A nanobody against an HPt domain-containing protein, one mutation at a time

The starting design is a 117-residue nanobody that sits across the helices of an HPt domain-containing protein, touching it mainly through CDR2 and CDR3. Every structure and binding effect here is computed, not measured.

The target sequence: MAPSSAADEVNLENLARMVSYDFVILQDLVETFLGNTPLLITAMQTGYEQHNQAELVRNAHTLKSTSRLFQMEQFAHQCQALEEAAHAQDWALVATLLQQLEQDYQAIAAALALKLAQLMT

The starting nanobody: QWQLVESGGGLVQAGGSLRLSCTASGFTLRGLAVGWYRQTAGNEREWVAFIFPRGVAVYADSVKGRFTISRDNAKNTVYLQMNSLKPEDTAVYYCAAVDFIAKWASWGQGTPVTVSS

The two are predicted to dock like this:
Amino acid sequence: MAPSSAADEVNLENLARMVSYDFVILQDLVETFLGNTPLLITAMQTGYEQHNQAELVRNAHTLKSTSRLFQMEQFAHQCQALEEAAHAQDWALVATLLQQLEQDYQAIAAALALKLAQLMT
Amino acid sequence: QWQLVESGGGLVQAGGSLRLSCTASGFTLRGLAVGWYRQTAGNEREWVAFIFPRGVAVYADSVKGRFTISRDNAKNTVYLQMNSLKPEDTAVYYCAAVDFIAKWASWGQGTPVTVSS
């Protein structure tokens, strides 16, 4: 497993093909993901702080689904692990998984922006 | 003619702040993504920050928490607020607007930033 593996799975080519290389649509999908994901992560952090299982599970599930749209299967797996830890009320594991998710998201966000710009050049 | 002009660079001591501006003339930045890049002598341009049309911003790891990119569409300008500057931030800073409809990028001339220790 290489360093920064979260950013390594970022690949916009399949999504670009799915939208017939309409880069306005592609840009909008990327911006929507980048705008919403911090809100989901914040809601999961609040859920962890309050031991609110339902809020944590709901937001992890949403992020898992949107991650799969971008074919980021490793990031989606992290969201699944968070759902499972929350169901088990393993709050120590939740804290660990949330920290890793936050770090991996930052790498993914940077990679998405950069790779979108590269598709245009 | 379409033009991007960077401004706000200069000499500053480590720990200081600068605010760079990138203003477009001849076209509107509304609806375009805009990035800041920097280049030191003998090296390729390094991506610094990117701002999407609706204002979502993304940063390179080396500047997170220190730099803030923002846009003011009414002034046709994108800003880079640079705080807690370090000598390794010394570079010529360029902005670029990406037009996904026309499939091209427009670059400015650059504004030099020097951070002394």

Numbering runs sequentially along each chain, with no antibody scheme. In CDR2, the nanobody's F52 lies between two helical stretches of the target, Q27 to L34 and A113 to L116, while its R54, G55 and V56 gather around target E31. Nanobody W47, F50 and V58 cover an alanine-rich strip from target A109 to A117. CDR3 reaches the target around F23, V24 and M120. Each step makes one mutation in the current lead, the best design so far.

If the starting design acquires P53Y, which way does predicted binding move? Downward, most likely. This CDR2 proline rests against target Q27. The tyrosine variant cannot be placed reliably on the target, so its contacts offer no explanation, though the loop may miss proline's rigidity or struggle with the larger ring. The starting design remains the lead.

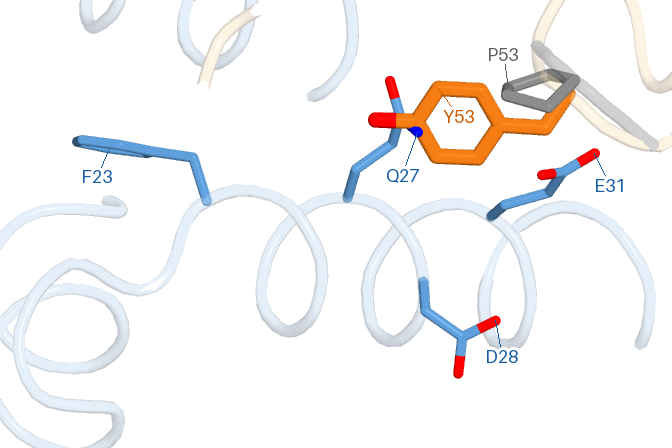
P53Y laid onto the earlier design's pose, with the old side chain gray, the new one orange, and target F23, Q27, D28 and E31 blue. Only one of the repeated predictions is pictured each time, with dashes for its possible hydrogen bonds; some don't hold up in repeat predictions, and the text doesn't count them.

Does V98L favor or disfavor binding? It is predicted to favor it strongly. Valine at this CDR3 position touches only target M120, whereas leucine, one carbon longer, also reaches A117. The extra reach probably buries more of the helix's nonpolar surface. V98L is carried forward.

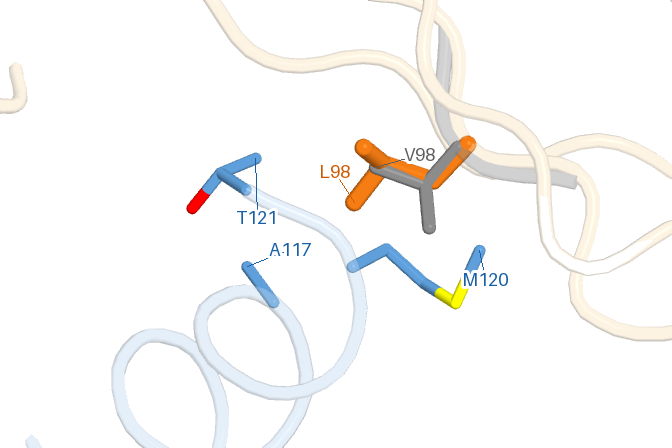
V98L beside target A117, M120 and T121.

What's the likely effect of I101R? A large gain in predicted binding. Both side chains lie against target V24 from CDR3, and nanobody F52 loses its contact with target A113, so the contacts don't explain the gain. A charged side chain may tolerate solvent better here, or complement an acidic face that includes target D28 and E31. I101R joins the current lead.

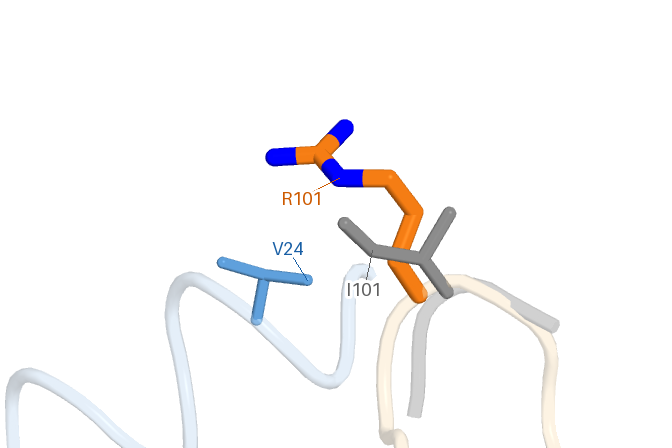
I101R beside target V24.

Relative to the current lead, is the A33L variant a tighter or a looser binder? Tighter, as modelled. Alanine in this CDR1 position just grazes target Q27, and leucine brushes both Q27 and L116. Nearby, nanobody F50 picks up target L114 and nanobody F52 regains target A113, so the benefit may come partly from settling those rings. The current lead now carries A33L/V98L/I101R.

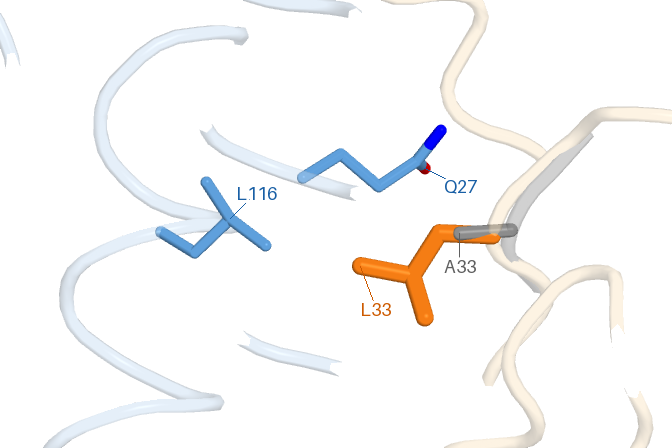
A33L with target Q27 and L116.

Suppose the current lead takes on L98A: where is binding expected to go? Down. Alanine keeps the contact with target M120 but falls short of A117. Nanobody L33 now meets that target alanine, apparently without making up the difference. Together with the earlier valine, this suggests that position 98 needs enough length to span both target residues. Leucine stays.

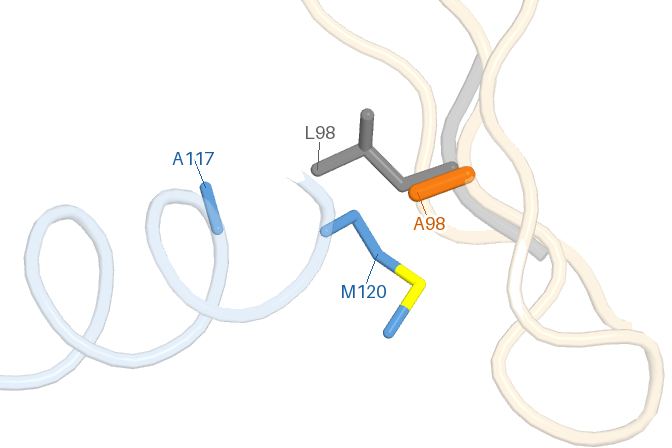
L98A with target A117 and M120.

Does F100M help or hurt binding? Neither, by the prediction. This CDR3 phenylalanine nestles among target F23, V24, Q27, L116 and M120, and methionine touches the same set, while nanobody K103 gains a contact with target F23. A sizeable hydrophobic side chain seems sufficient here, with or without a ring. The current lead keeps F100.

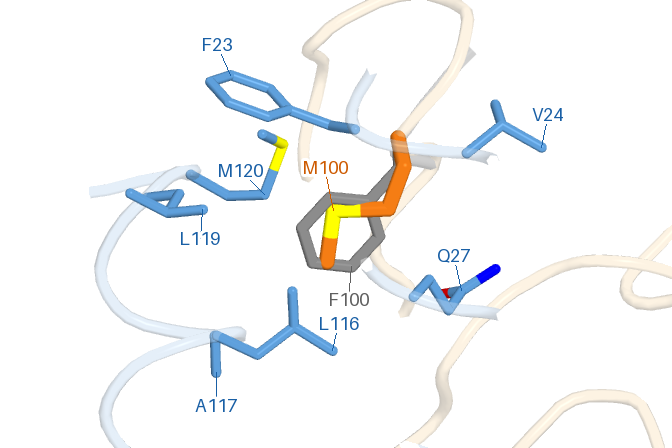
F100M among target F23, V24, Q27, L116, A117, L119 and M120.

What is L33Y likely to do? Predicted binding shows no real change. Where leucine only skims the target, tyrosine presses against L116 and A117 and hydrogen bonds to the backbone of A113. Nanobody L98 and F100 add contacts with target T121 and L119 respectively, while nanobody F52 loses target A113. That loss, or the cost of burying a hydroxyl, may offset the additions. L33 is retained.

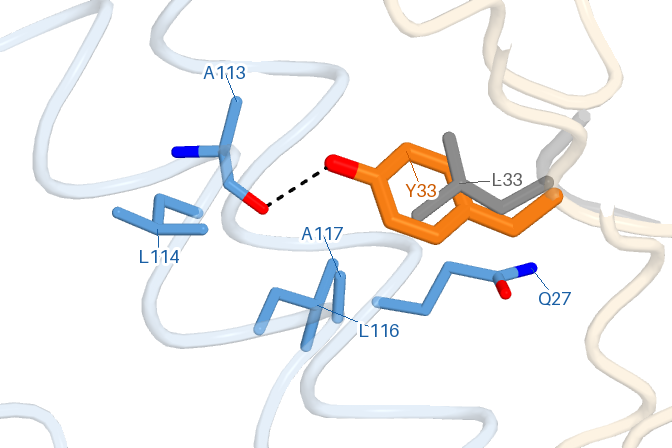
L33Y with target Q27, A113, L114, L116 and A117.

Is the D99N variant tighter or looser than the current lead? Neither; its computed affinity is about the same. The mutation removes a negative charge from CDR3 while keeping nearly the same shape. Both residues make only glancing contact with target M120, and nanobody L98 gains a contact with target T121. The charge seems to matter little, and D99 stays.

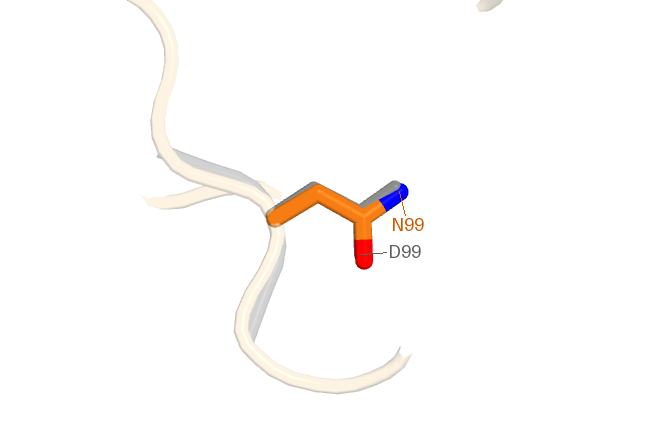
D99N, with no target residue close enough to be drawn.

If V58F enters the current lead, which way does predicted binding move? Sharply downward. This CDR2 valine sits against target A109 and A113, whose small side chains let the helix come close. The phenylalanine variant has no trustworthy modelled pose, but a reasonable inference is that the ring cannot fit in so shallow a space. Valine is kept.

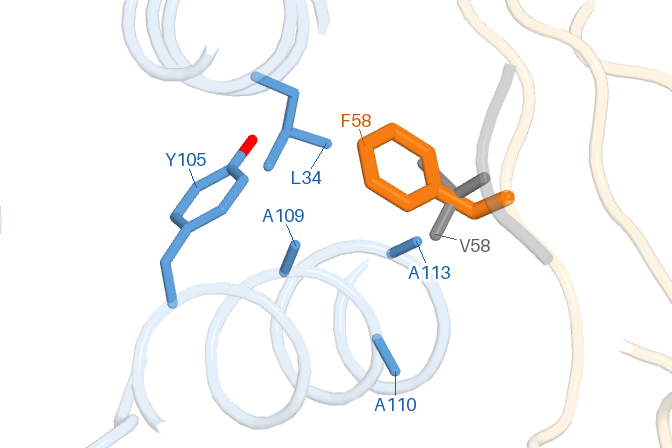
V58F with target L34, Y105, A109, A110 and A113.

Does R54V favor or disfavor binding? It is predicted to disfavor it. From CDR2, arginine forms salt bridges with target D28 and E31 and hydrogen bonds to target T32 and the D28 backbone. Valine retains only the packing against E31 and the hydrogen bond from its own backbone to that residue. Losing a long, positive side chain at an acidic patch is the likely cost, and R54 stays.

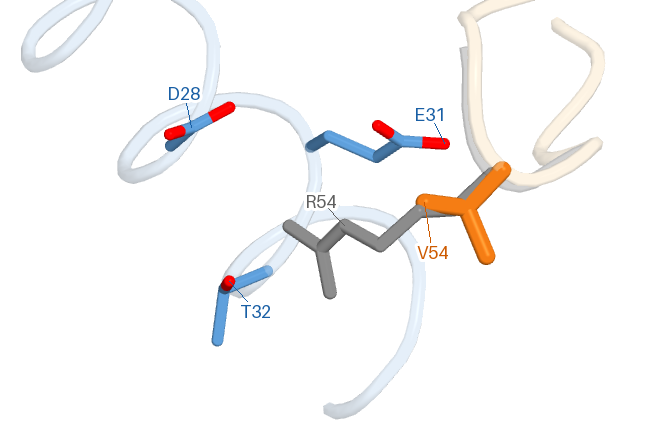
R54V facing target D28, E31 and T32.

What's the likely effect of P53Y, now made in the current lead? A large loss in predicted binding. This time tyrosine has a modelled position, keeping the contact with target Q27 and adding a hydrogen bond to D28, so the contacts alone don't account for the drop. With losses in both backgrounds, proline may be holding CDR2 in a shape that positions nanobody F52 and R54. It remains in place.

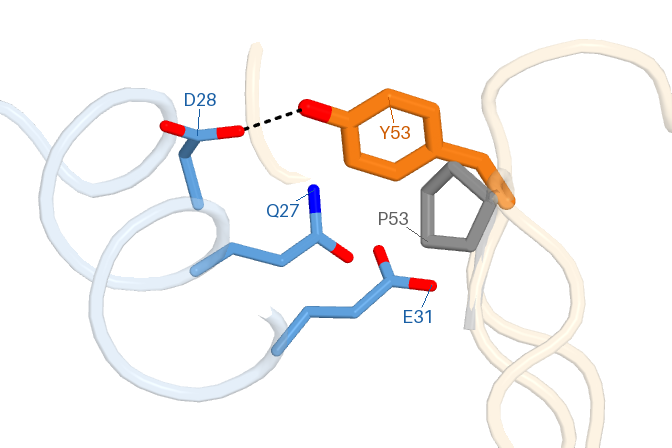
P53Y beside target Q27, D28 and E31.

Does K103R make a tighter or a looser binder? Neither; modelled affinity roughly matches the current lead. The CDR3 lysine leans on target M120. Arginine does too, and also reaches target F23 and hydrogen bonds to the backbone of Y21. Those additions may only repay the cost of pinning down a flexible side chain. The mutation is not carried forward.

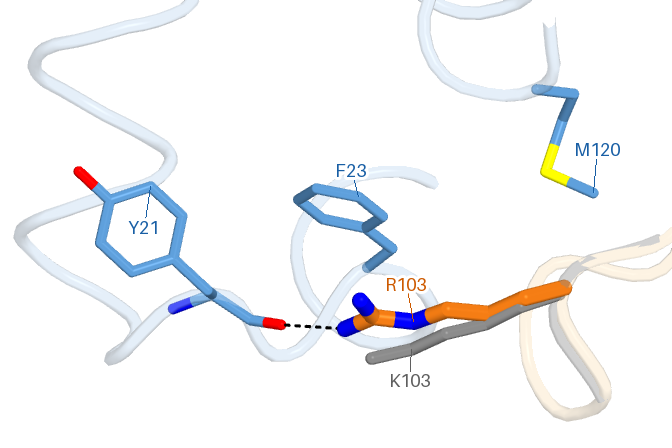
K103R with target Y21, F23 and M120.

Were the current lead to acquire L98F, where would binding go? Probably nowhere; the prediction stays flat. Phenylalanine covers target A117 and M120 just as leucine does. This fits the shorter valine and alanine faring worse: reaching both residues seems to matter, while further bulk adds nothing evident. L98 is kept.

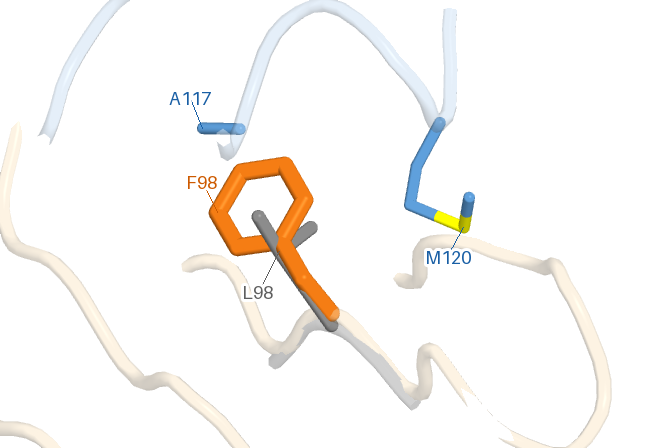
L98F against target A117 and M120.

Is G55H good or bad for binding? It is computed to be neither. This CDR2 glycine hydrogen bonds to target E31 through its backbone, and histidine preserves that bond without adding a contact. The position appears to have room for a side chain but gains nothing from this one. The current lead is unchanged.

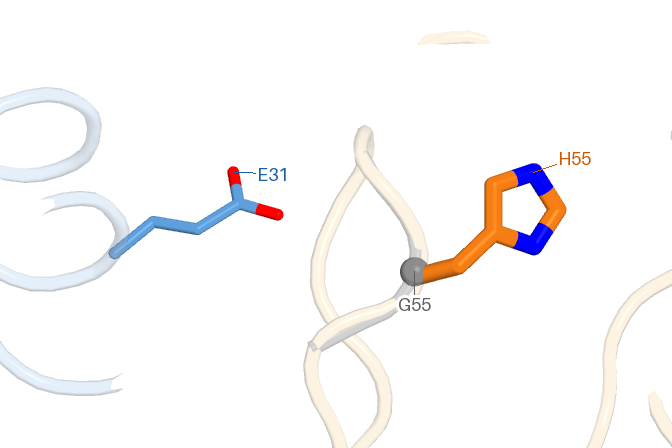
G55H beside target E31.

What should we expect from L32D? A large drop in predicted binding. This CDR1 leucine only brushes target Q27, and aspartate makes no consistent contact, a difference too small to explain the result. Leucine may support the nanobody's own loop structure, or a new negative charge may be unwelcome near the target's acidic face. L32 stays.

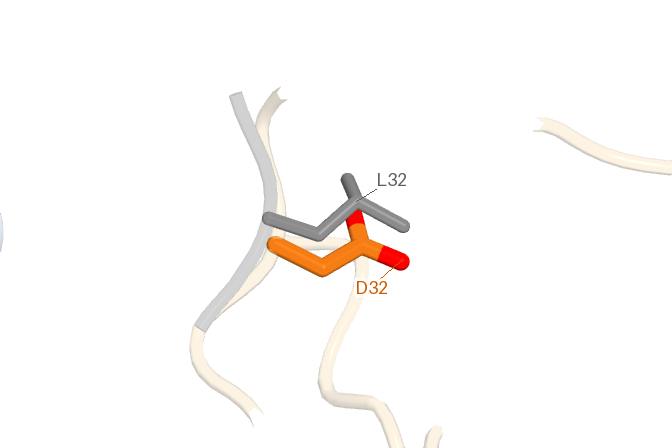
L32D, with no target residue near enough to appear.

Against the current lead, is the R54K variant tighter or looser? Neither; expected affinity is about level. Lysine keeps the salt bridge to target D28, along with the packing and backbone hydrogen bond to E31. It gives up the E31 salt bridge and the hydrogen bonds to target T32 and the D28 backbone. Set beside the valine step, this suggests that a positive charge reaching D28 is the important part. R54 is retained.

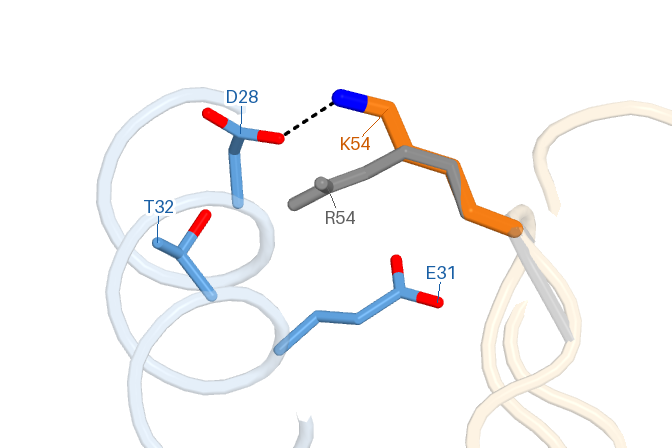
R54K facing target D28, E31 and T32.

If the current lead takes on F50S, which way does predicted binding move? It stays about flat. The CDR2 phenylalanine covers target A113, L114 and A117, whereas serine has no lasting contact. Nanobody L33 settles more firmly on target L116, which may compensate, though the contacts don't fully explain why losing a whole ring costs so little. The lead keeps F50.

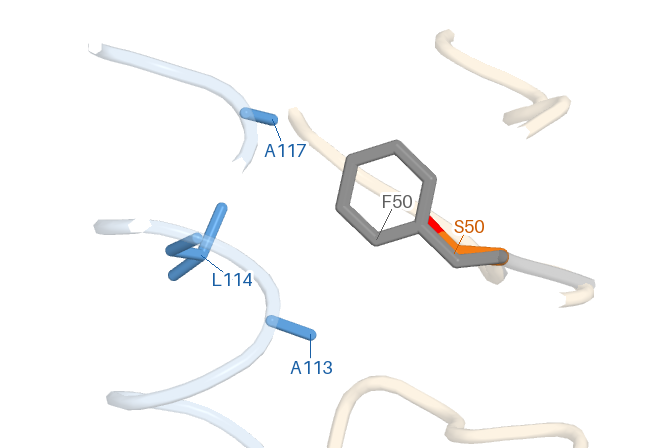
F50S with target A113, L114 and A117.

The best design overall is A33L/V98L/I101R. It is predicted to bind far better than the start, and its interface is modelled with confidence.

Its sequence: QWQLVESGGGLVQAGGSLRLSCTASGFTLRGLLVGWYRQTAGNEREWVAFIFPRGVAVYADSVKGRFTISRDNAKNTVYLQMNSLKPEDTAVYYCAALDFRAKWASWGQGTPVTVSS

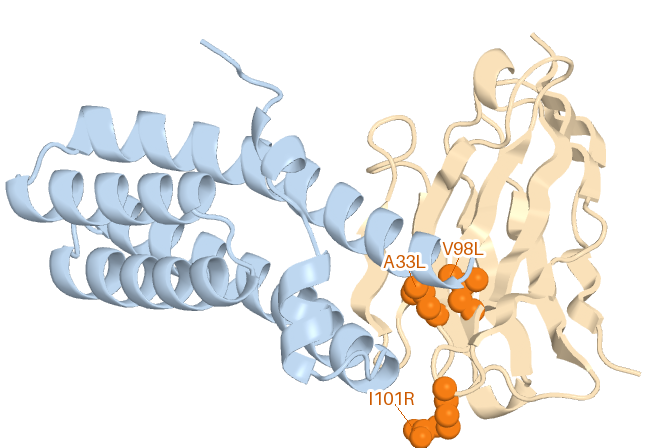
The whole final complex, with the target pale blue, the nanobody pale orange, and the side chains of A33L/V98L/I101R as orange spheres.

On this target, the predictions favor hydrophobic coverage of the helix around A117 and M120, paired with positive charge at the patch around D28 and E31. In the nanobody's CDR3, that means leucine or phenylalanine at 98, phenylalanine or methionine at 100, and arginine over isoleucine at 101. In CDR1, leucine beats alanine at 33, and tyrosine does about as well. In CDR2, they favor proline at 53, arginine or lysine at 54, and compact valine at 58. Nanobody W47, F52, V56 and K64 also contribute to the modelled interface, but no step tests them.

The changes to avoid, by the same predictions, are short side chains at nanobody position 98, valine at 54, tyrosine at 53, aspartate at 32, and a bulky ring at 58 against the target's alanines. Positions 50, 55, 99 and 103 tolerate the mutations tried without benefiting, and an added hydrogen bond is not enough on its own to expect tighter binding.